Side-chain changes in a nanobody directed at a DUF2384 protein

The starting design was a nanobody of 115 residues, modelled with all three of its binding loops, CDR1 to CDR3, against a DUF2384 domain-containing protein from Bacillota. All structures and binding outcomes described here were computed, not measured. Residues are numbered sequentially along each chain, without an antibody numbering scheme.

Target sequence: MNNEELKHKIHSMASSTLTEEIYISPVGLLMKIGVLSAKDYEDWRCGRVPYLEKVCKANLRKLSFIMKELRAYALENQLKPSWTAYNRWGVKGKKIPLRFSKSGDALIEKAYATHYVANTANNVR

Starting nanobody: QLQLVESGGGLVQAGGSMRLSCAASRNTVNYQMGWHRQAPGKQRELVAKIYDDNTFYADSVKGRFTISRDNTKNTVYLQMNSLKVEDTAVYYCAADDFDGHITYWGQGTQVTVSS

A model of the two together, with the target as the first chain:
């Protein structure tokens, strides 16, 4: 899949998500476009893998492209960015943050954890 | 495995008020919380969602219902005012992970609004 085909798929899946949800999550998008399996997502949420990018079916350059295109879609559609804490599932009493990127860079981590929220004028289901 | 238990349903006169509670078995910070309802013979419909500081309401309940959350008690509430007979339904609490992987549902609580 070339970058133009991938861009179209990202925008299409983002639009489809907003017909049924009030926001788009980057991680949810990765699953919808086939970059992240449901099993690998669960392993990551449970802390069985060290960071999300390790189990994504795309190299870091393609993941960066996907994230850039999602941000562009969000800007075009006036979606509000909203940071959300991701903590490990199955840990009693403690909030243990999950890691998204190989580098651990704060900006990349924030980007993965930023949801894009539709305003109340958009489709709400 | 997140478990959700609704309470507070029952019989109420039209124009009255009622508050539903949804107790979660653990912290809900990893979830989008919401209320849905299903009237007899109808499809389940979204009533309200709360996600961080954002709230959403179906047009049919806007201005009458308020969703809120107390994270210290792992509880989500639905305050229902100015109730109408049309609000009669089984109300379900829902917790959706952020990424569309799984939704947890409560077993529901009946709300009956009499004229």
């Amino acid at each position: 899949m070339n970058n133009e085909e991938l861009k179209h798929k990202i925008h299409s899946m983002a639009s489809s998500t907003l017909t049924e949800e009030i926001y788009i999550s980057p991680v949810g998008l990765l699953m919808k476009i086939g970059v992240l399996s449901a099993k690998d997502y669960e392993d990551w949420r449970c802390g069985r893998v060290p960071y999300l990018e390790k189990v994504c079916k795309a190299n870091l350059r393609k993941l960066s492209f996907i994230m850039k295109e999602l941000r562009a879609y969000a800007l075009e559609n006036q979606l509000k960015p909203s940071w959300t804490a991701y903590n490990r599932w199955g840990v009693k009493g403690k909030k243990i943050p999950l890691r998204f990127s190989k580098s651990g860079d704060a900006l990349i981590e924030k980007a993965y954890a930023t949801h894009y929220v539709a305003n109340t004028a958009n489709n709400v289901r | 495995q997140l478990q959700l238990v609704e309470s507070g349903g029952g019989l109420v006169q039209a124009g009255g008020s009622m508050r539903l509670s949804c107790a979660a078995s653990r912290n809900t910070v990893n979830y989008q919380m919401g209320w849905h309802r299903q009237a007899p013979g109808k499809q389940r419909e979204l009533v309200a969602k709360i996600y961080d500081d954002n709230t959403f309401y179906a047009d049919s309940v806007k201005g009458r219902f308020t969703i809120s959350r107390d994270n210290t008690k792992n509880t989500v509430y639905l305050q229902m005012n100015s109730l109408k007979v049309e609000d009669t339904a089984v109300y379900y609490c829902a917790a959706d992970d952020f990424d569309g992987h799984i939704t947890y549902w409560g077993q529901g609580t009946q709300v009956t609004v009499s004229s």

In CDR3, Asp99 sat among the target's Ser25, Tyr41, Arg45 and Tyr86, with the binder's Asp97, Phe98 and His101 around it. In CDR2, Lys49, Tyr51 and Phe56 lay along the target loop containing Glu21, Ile22 and Tyr23, while Asp52 hydrogen-bonded to target Thr84. From CDR1, Gln32 rested on target Tyr23, and Asn30 reached target Arg45, Asn87 and Trp89. Each trial altered the best design so far, called the parent, and was compared with it.

Trial 1, Asp99→Trp, amounted to a large downgrade in predicted binding. The aspartate had hydrogen-bonded to the hydroxyls of target Ser25, Tyr41 and Tyr86 and the backbone of Gly28, and had formed a salt bridge with Arg45. The variant could not be placed reliably on the target. A bulky, uncharged indole probably could neither fit this site nor satisfy its hydrogen-bond donors.

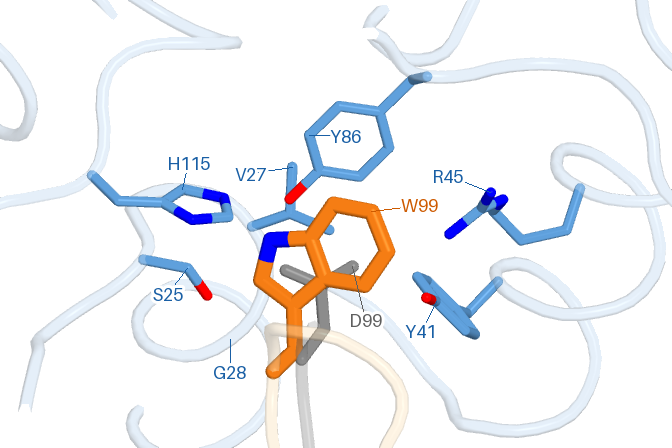
Asp99→Trp laid onto the parent's pose, with the old side chain gray, the new one orange, and target residues including Ser25, Tyr41, Arg45 and Tyr86 blue. These views use one predicted model apiece and draw its polar contacts as dashes; the text goes by what most predictions agree on, which may be fewer bonds.

Trial 2 modelled Asp99→Glu, which appeared to impair binding severely. Glutamate kept the charge that had paired with target Arg45, yet no dependable pose emerged. Charge alone seemed insufficient, perhaps because the extra methylene carried the carboxylate out of line with the surrounding hydroxyls.

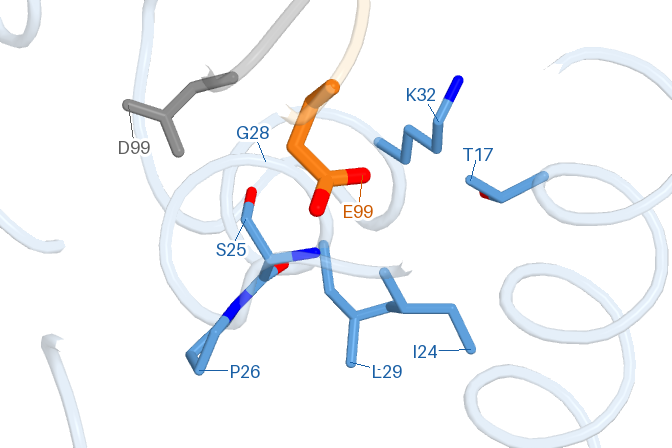
Asp99→Glu laid onto the parent's pose, with target Ile24, Ser25, Pro26 and Gly28.

Versus the parent, Phe56→Leu in trial 3 was predicted to bind better. The CDR2 phenylalanine had lain against target Ile22 and Val124, whereas leucine met Glu20 and Glu21, and the nanobody shifted. Binder Gln32 gained hydrogen bonds to target Glu21 and the Ile22 backbone, while binder Asn30 lost its hold on target Arg45 and Asn87. The benefit may have come from this reseating as much as from leucine's own contacts. The variant became the parent.

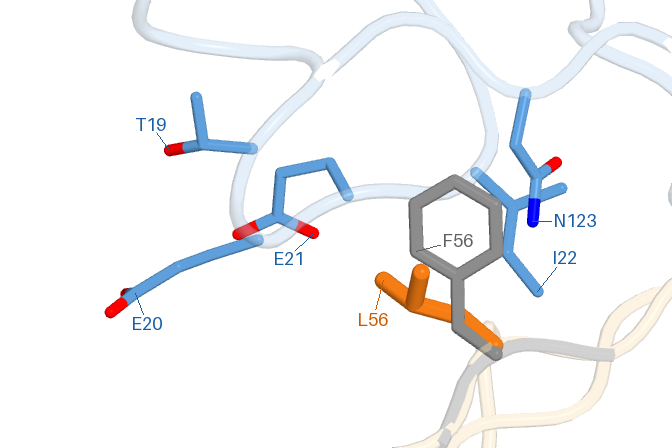
Phe56→Leu, with the old binder laid onto the new pose beside target Glu20, Glu21 and Ile22.

In trial 4, Thr55→Ile with Ile102→Lys was set against the parent, and its computed binding was far inferior. Thr55 in CDR2 had only grazed target Ile22, Thr120 and Asn123, and Ile102 in CDR3 had scarcely reached target Trp89. Such light contacts did not explain why the variant lacked a credible pose, and neither change could be blamed alone.

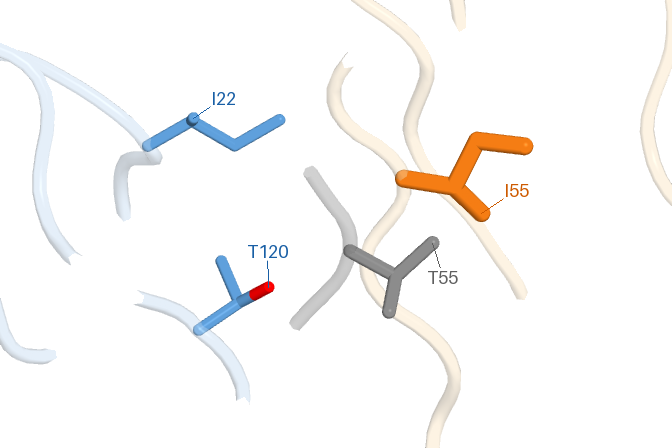
Thr55→Ile beside target Ile22 and Thr120.

Trial 5, Asp99→Ser, was a steep downgrade in modelled binding. Serine was small and polar, but had neither the charge to pair with target Arg45 nor, probably, the reach to link Ser25, Tyr41 and Tyr86. The complex became uncertain, suggesting that avoiding bulk was not enough here.

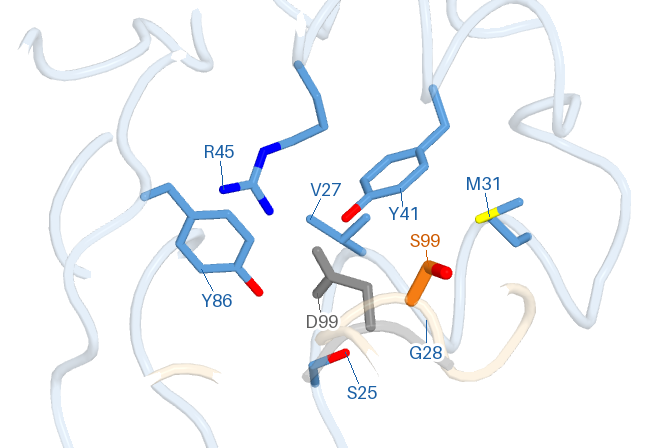
Asp99→Ser among target Ser25, Tyr41, Arg45 and Tyr86.

The change modelled in trial 6 was Gln32→Met, and it appeared to weaken binding greatly. In the parent, this CDR1 glutamine lay against target Ile22 and Tyr23 and hydrogen-bonded to Glu21 and the Ile22 backbone. Methionine offered similar length without the amide, a likely reason that no convincing pose was found.

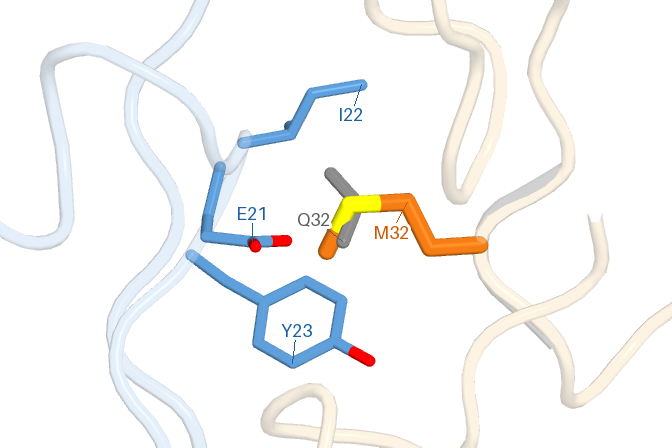
Gln32→Met laid onto the parent's pose, with target Glu21, Ile22 and Tyr23.

Compared with the parent, Leu56→Ile in trial 7 was expected to bind worse. Isoleucine retained the contacts with target Glu20 and Glu21 and added Ile22, so lost contacts did not account for the result. Branching next to the backbone may have suited this position less well. Leucine was kept.

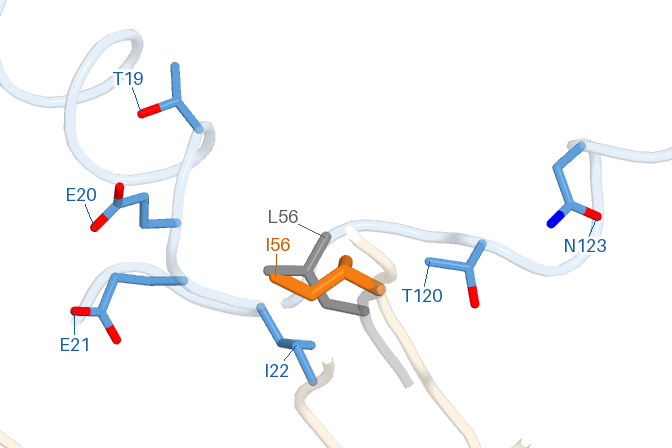
Leu56→Ile near target Glu20, Glu21 and Ile22.

When His101→Ala was set against the parent in trial 8, predicted binding was about the same. The CDR3 histidine had touched target Ala38, Tyr41 and Trp89 and hydrogen-bonded to Glu42; alanine touched Met31 and Tyr41. Elsewhere, binder Gln32 gained packing against target Glu21, and binder Asn54 against target Thr120. Either the imidazole contributed little or these adjustments offset its loss. The parent kept His101.

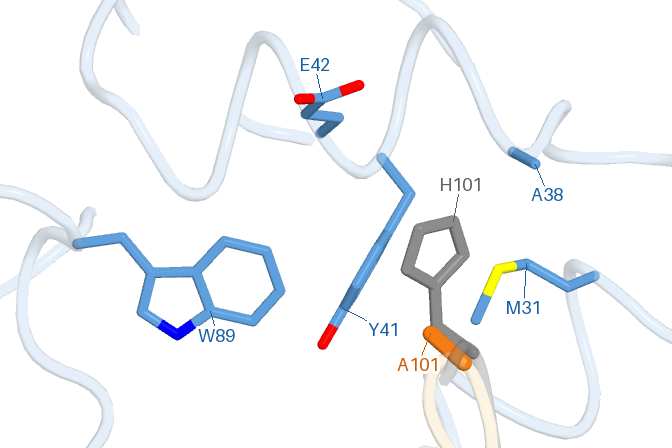
His101→Ala with target Met31, Ala38, Tyr41, Glu42 and Trp89.

Trial 9 combined Tyr51→Val with Phe98→Thr, a major downgrade in predicted binding. Tyr51 in CDR2 had covered target Ile22 and Tyr23, while Phe98 in CDR3 had nestled among target Tyr23, Arg45, Thr84, Tyr86 and His115. With both rings replaced by short, branched side chains, the nanobody had no trustworthy placement. Lost packing was a plausible cause, but the share of each change was unknown.

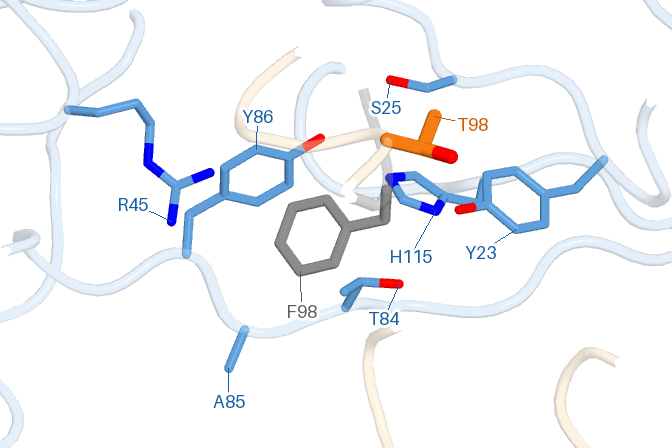
Phe98→Thr laid onto the parent's pose, with target Tyr23, Thr84, Tyr86 and His115.

Trial 10 modelled Asp97→Tyr, which appeared to harm binding badly. This CDR3 aspartate had accepted a hydrogen bond from target Tyr41, also a partner of binder Asp99. The variant gave no reliable structure to inspect, but a large ring could have both broken that bond and crowded its neighbours.

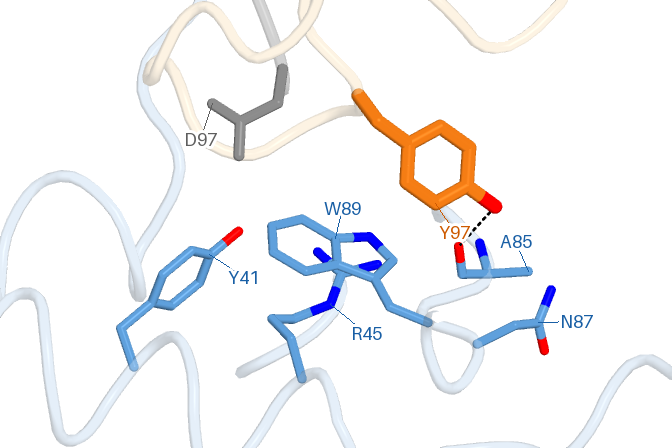
Asp97→Tyr near target Tyr41, Arg45, Asn87 and Trp89.

Relative to the parent, Gln32→Val in trial 11 was predicted to bind far worse. Valine's side chain could not reproduce the hydrogen bonds to target Glu21 and the Ile22 backbone, and the pose was unresolved. Both a long and a short nonpolar replacement had now fared poorly, pointing to the amide as the useful feature.

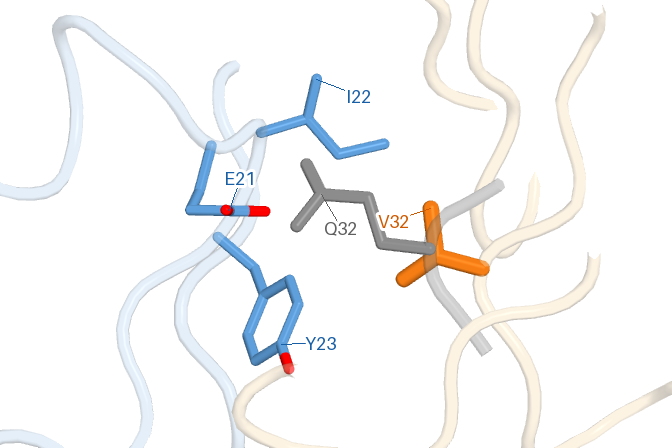
Gln32→Val beside target Glu21, Ile22 and Tyr23.

In trial 12, the Asp99→Ile variant was weighed against the parent, and its computed binding was greatly inferior. Isoleucine might have preserved some packing on target Val27, but offered nothing to Arg45 or the nearby hydroxyls. Like the other replacements here it yielded no firm pose, consistent with a need for both aspartate's charge and its length.

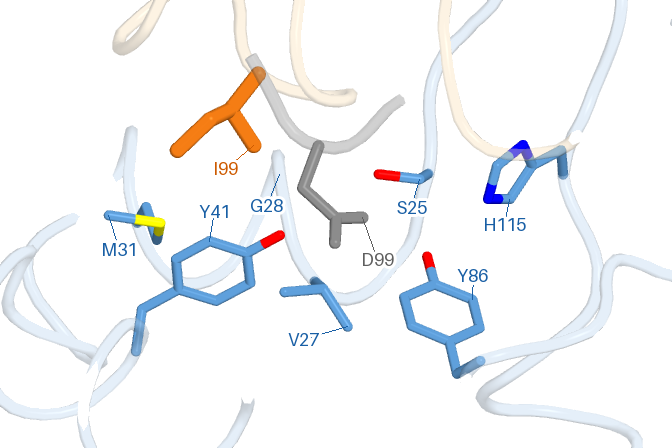
Asp99→Ile among target Ser25, Val27, Tyr41 and Tyr86.

Trial 13, Lys49→Gln, represented a large downgrade in expected binding. The CDR2 lysine had formed a salt bridge with target Glu21, hydrogen-bonded to the Glu20 backbone and leaned on Ile22. Glutamine could still donate hydrogen bonds, yet the variant was not placed with confidence. This acidic loop probably favored lysine's positive charge, its longer reach, or both.

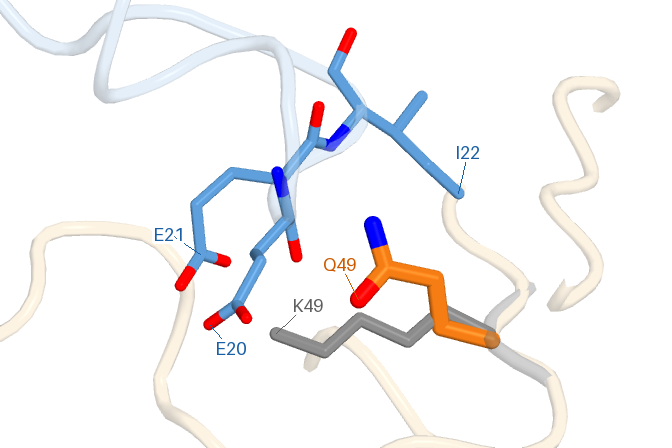
Lys49→Gln laid onto the parent's pose, with target Glu20, Glu21 and Ile22.

Modelled together in trial 14, Tyr51→Leu and Asp97→Asn appeared to impair binding sharply. Leucine removed the flat ring that had rested on target Ile22 and Tyr23, and asparagine neutralized the group bonded to target Tyr41. No well-defined complex resulted. Either change could have been responsible, although each preserved something of the original side chain's character.

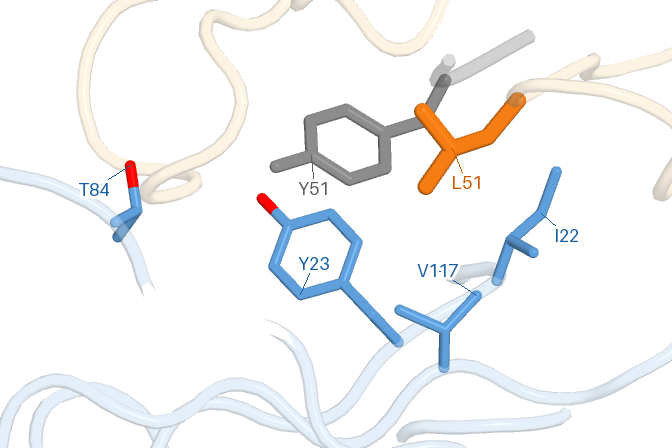
Tyr51→Leu with target Ile22, Tyr23, Thr84 and Val117.

Versus the parent, Phe98→Gly with His101→Tyr in trial 15 was predicted to bind better. Glycine gave up the ring's packing but kept the backbone hydrogen bond to target Tyr23. Tyrosine, like histidine, lay against target Ala38, Tyr41, Glu42 and Trp89 and hydrogen-bonded to Glu42, and binder Asn54 gained contact with target Ile22. The larger ring may have fitted the target helix more closely, or glycine may have relaxed CDR3; the contacts did not settle which. The ring at 98 was evidently dispensable in this setting, casting some suspicion on Tyr51→Val in trial 9. Both changes were carried forward.

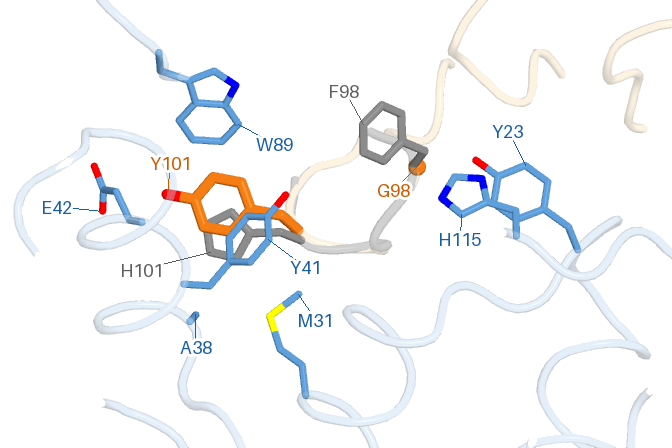
Phe98→Gly and His101→Tyr with target Tyr23, Ala38, Tyr41, Glu42 and Trp89.

In trial 16, Leu56→Met was set against the new parent, and its modelled binding was essentially indistinguishable. Leucine by then touched target Glu20, Glu21, Asn123 and Val124, whereas methionine touched Thr19 and Glu20. The position seemed to prefer a nonpolar side chain with neither a ring nor a branch next to the backbone, while tolerating different partners. Leu56 stayed.

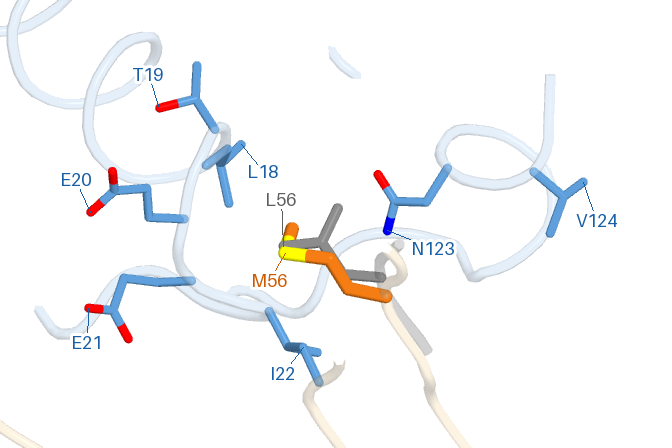
Leu56→Met near target Thr19, Glu20, Glu21, Asn123 and Val124.

Trial 17, Asn54→Phe, was an upgrade in predicted binding. The CDR2 asparagine had packed only against target Ile22, while phenylalanine also reached Val117, Ala121 and Asn122. Binder Tyr101 gained contact with target Met31, and binder Gly98 lost its backbone hydrogen bond to target Tyr23. Covering a largely nonpolar patch probably outweighed that loss, and the change was kept.

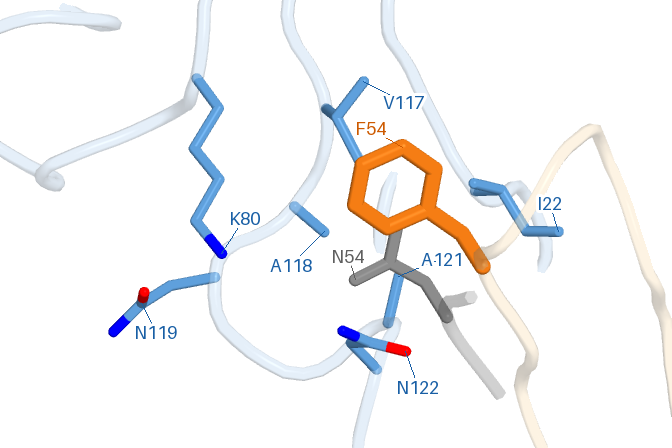
Asn54→Phe with target Ile22, Val117, Ala121 and Asn122.

The best design overall thus carried Asn54→Phe, Phe56→Leu, Phe98→Gly and His101→Tyr. It was predicted to bind far better than the start, and its interface was modelled with confidence.

Final nanobody: QLQLVESGGGLVQAGGSMRLSCAASRNTVNYQMGWHRQAPGKQRELVAKIYDDFTLYADSVKGRFTISRDNTKNTVYLQMNSLKVEDTAVYYCAADDGDGYITYWGQGTQVTVSS

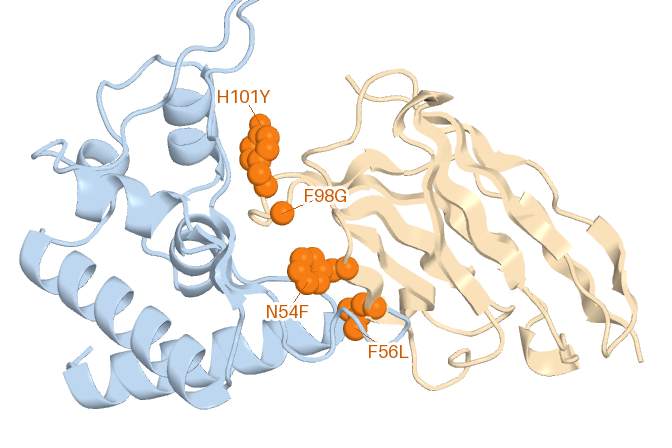
The whole final complex, with the target pale blue, the binder pale orange, and side chains that differ from the start as orange spheres.

For this target, the predictions most clearly favored an aspartate at binder position 99, whose short carboxylate joined target Ser25, Tyr41, Arg45 and Tyr86. Along the target loop from Glu20 to Tyr23, they favored the binder's Gln32 amide and long, positive Lys49, although the lysine's salt bridge was absent from the final model. They also supported keeping binder Asp97 and Tyr51, with more caution: Asp97 was not among the final contacts, and Tyr51 was never changed alone.

Around this core, the predictions favored an aromatic ring at binder position 54 over target Ile22, Val117 and Ala121, leucine or methionine at position 56, and the binder's Gly98 and Tyr101 as a pair. They argued against a longer or uncharged residue at 99, nonpolar residues at 32, glutamine at 49, a bulky ring at 97, and phenylalanine or isoleucine at 56.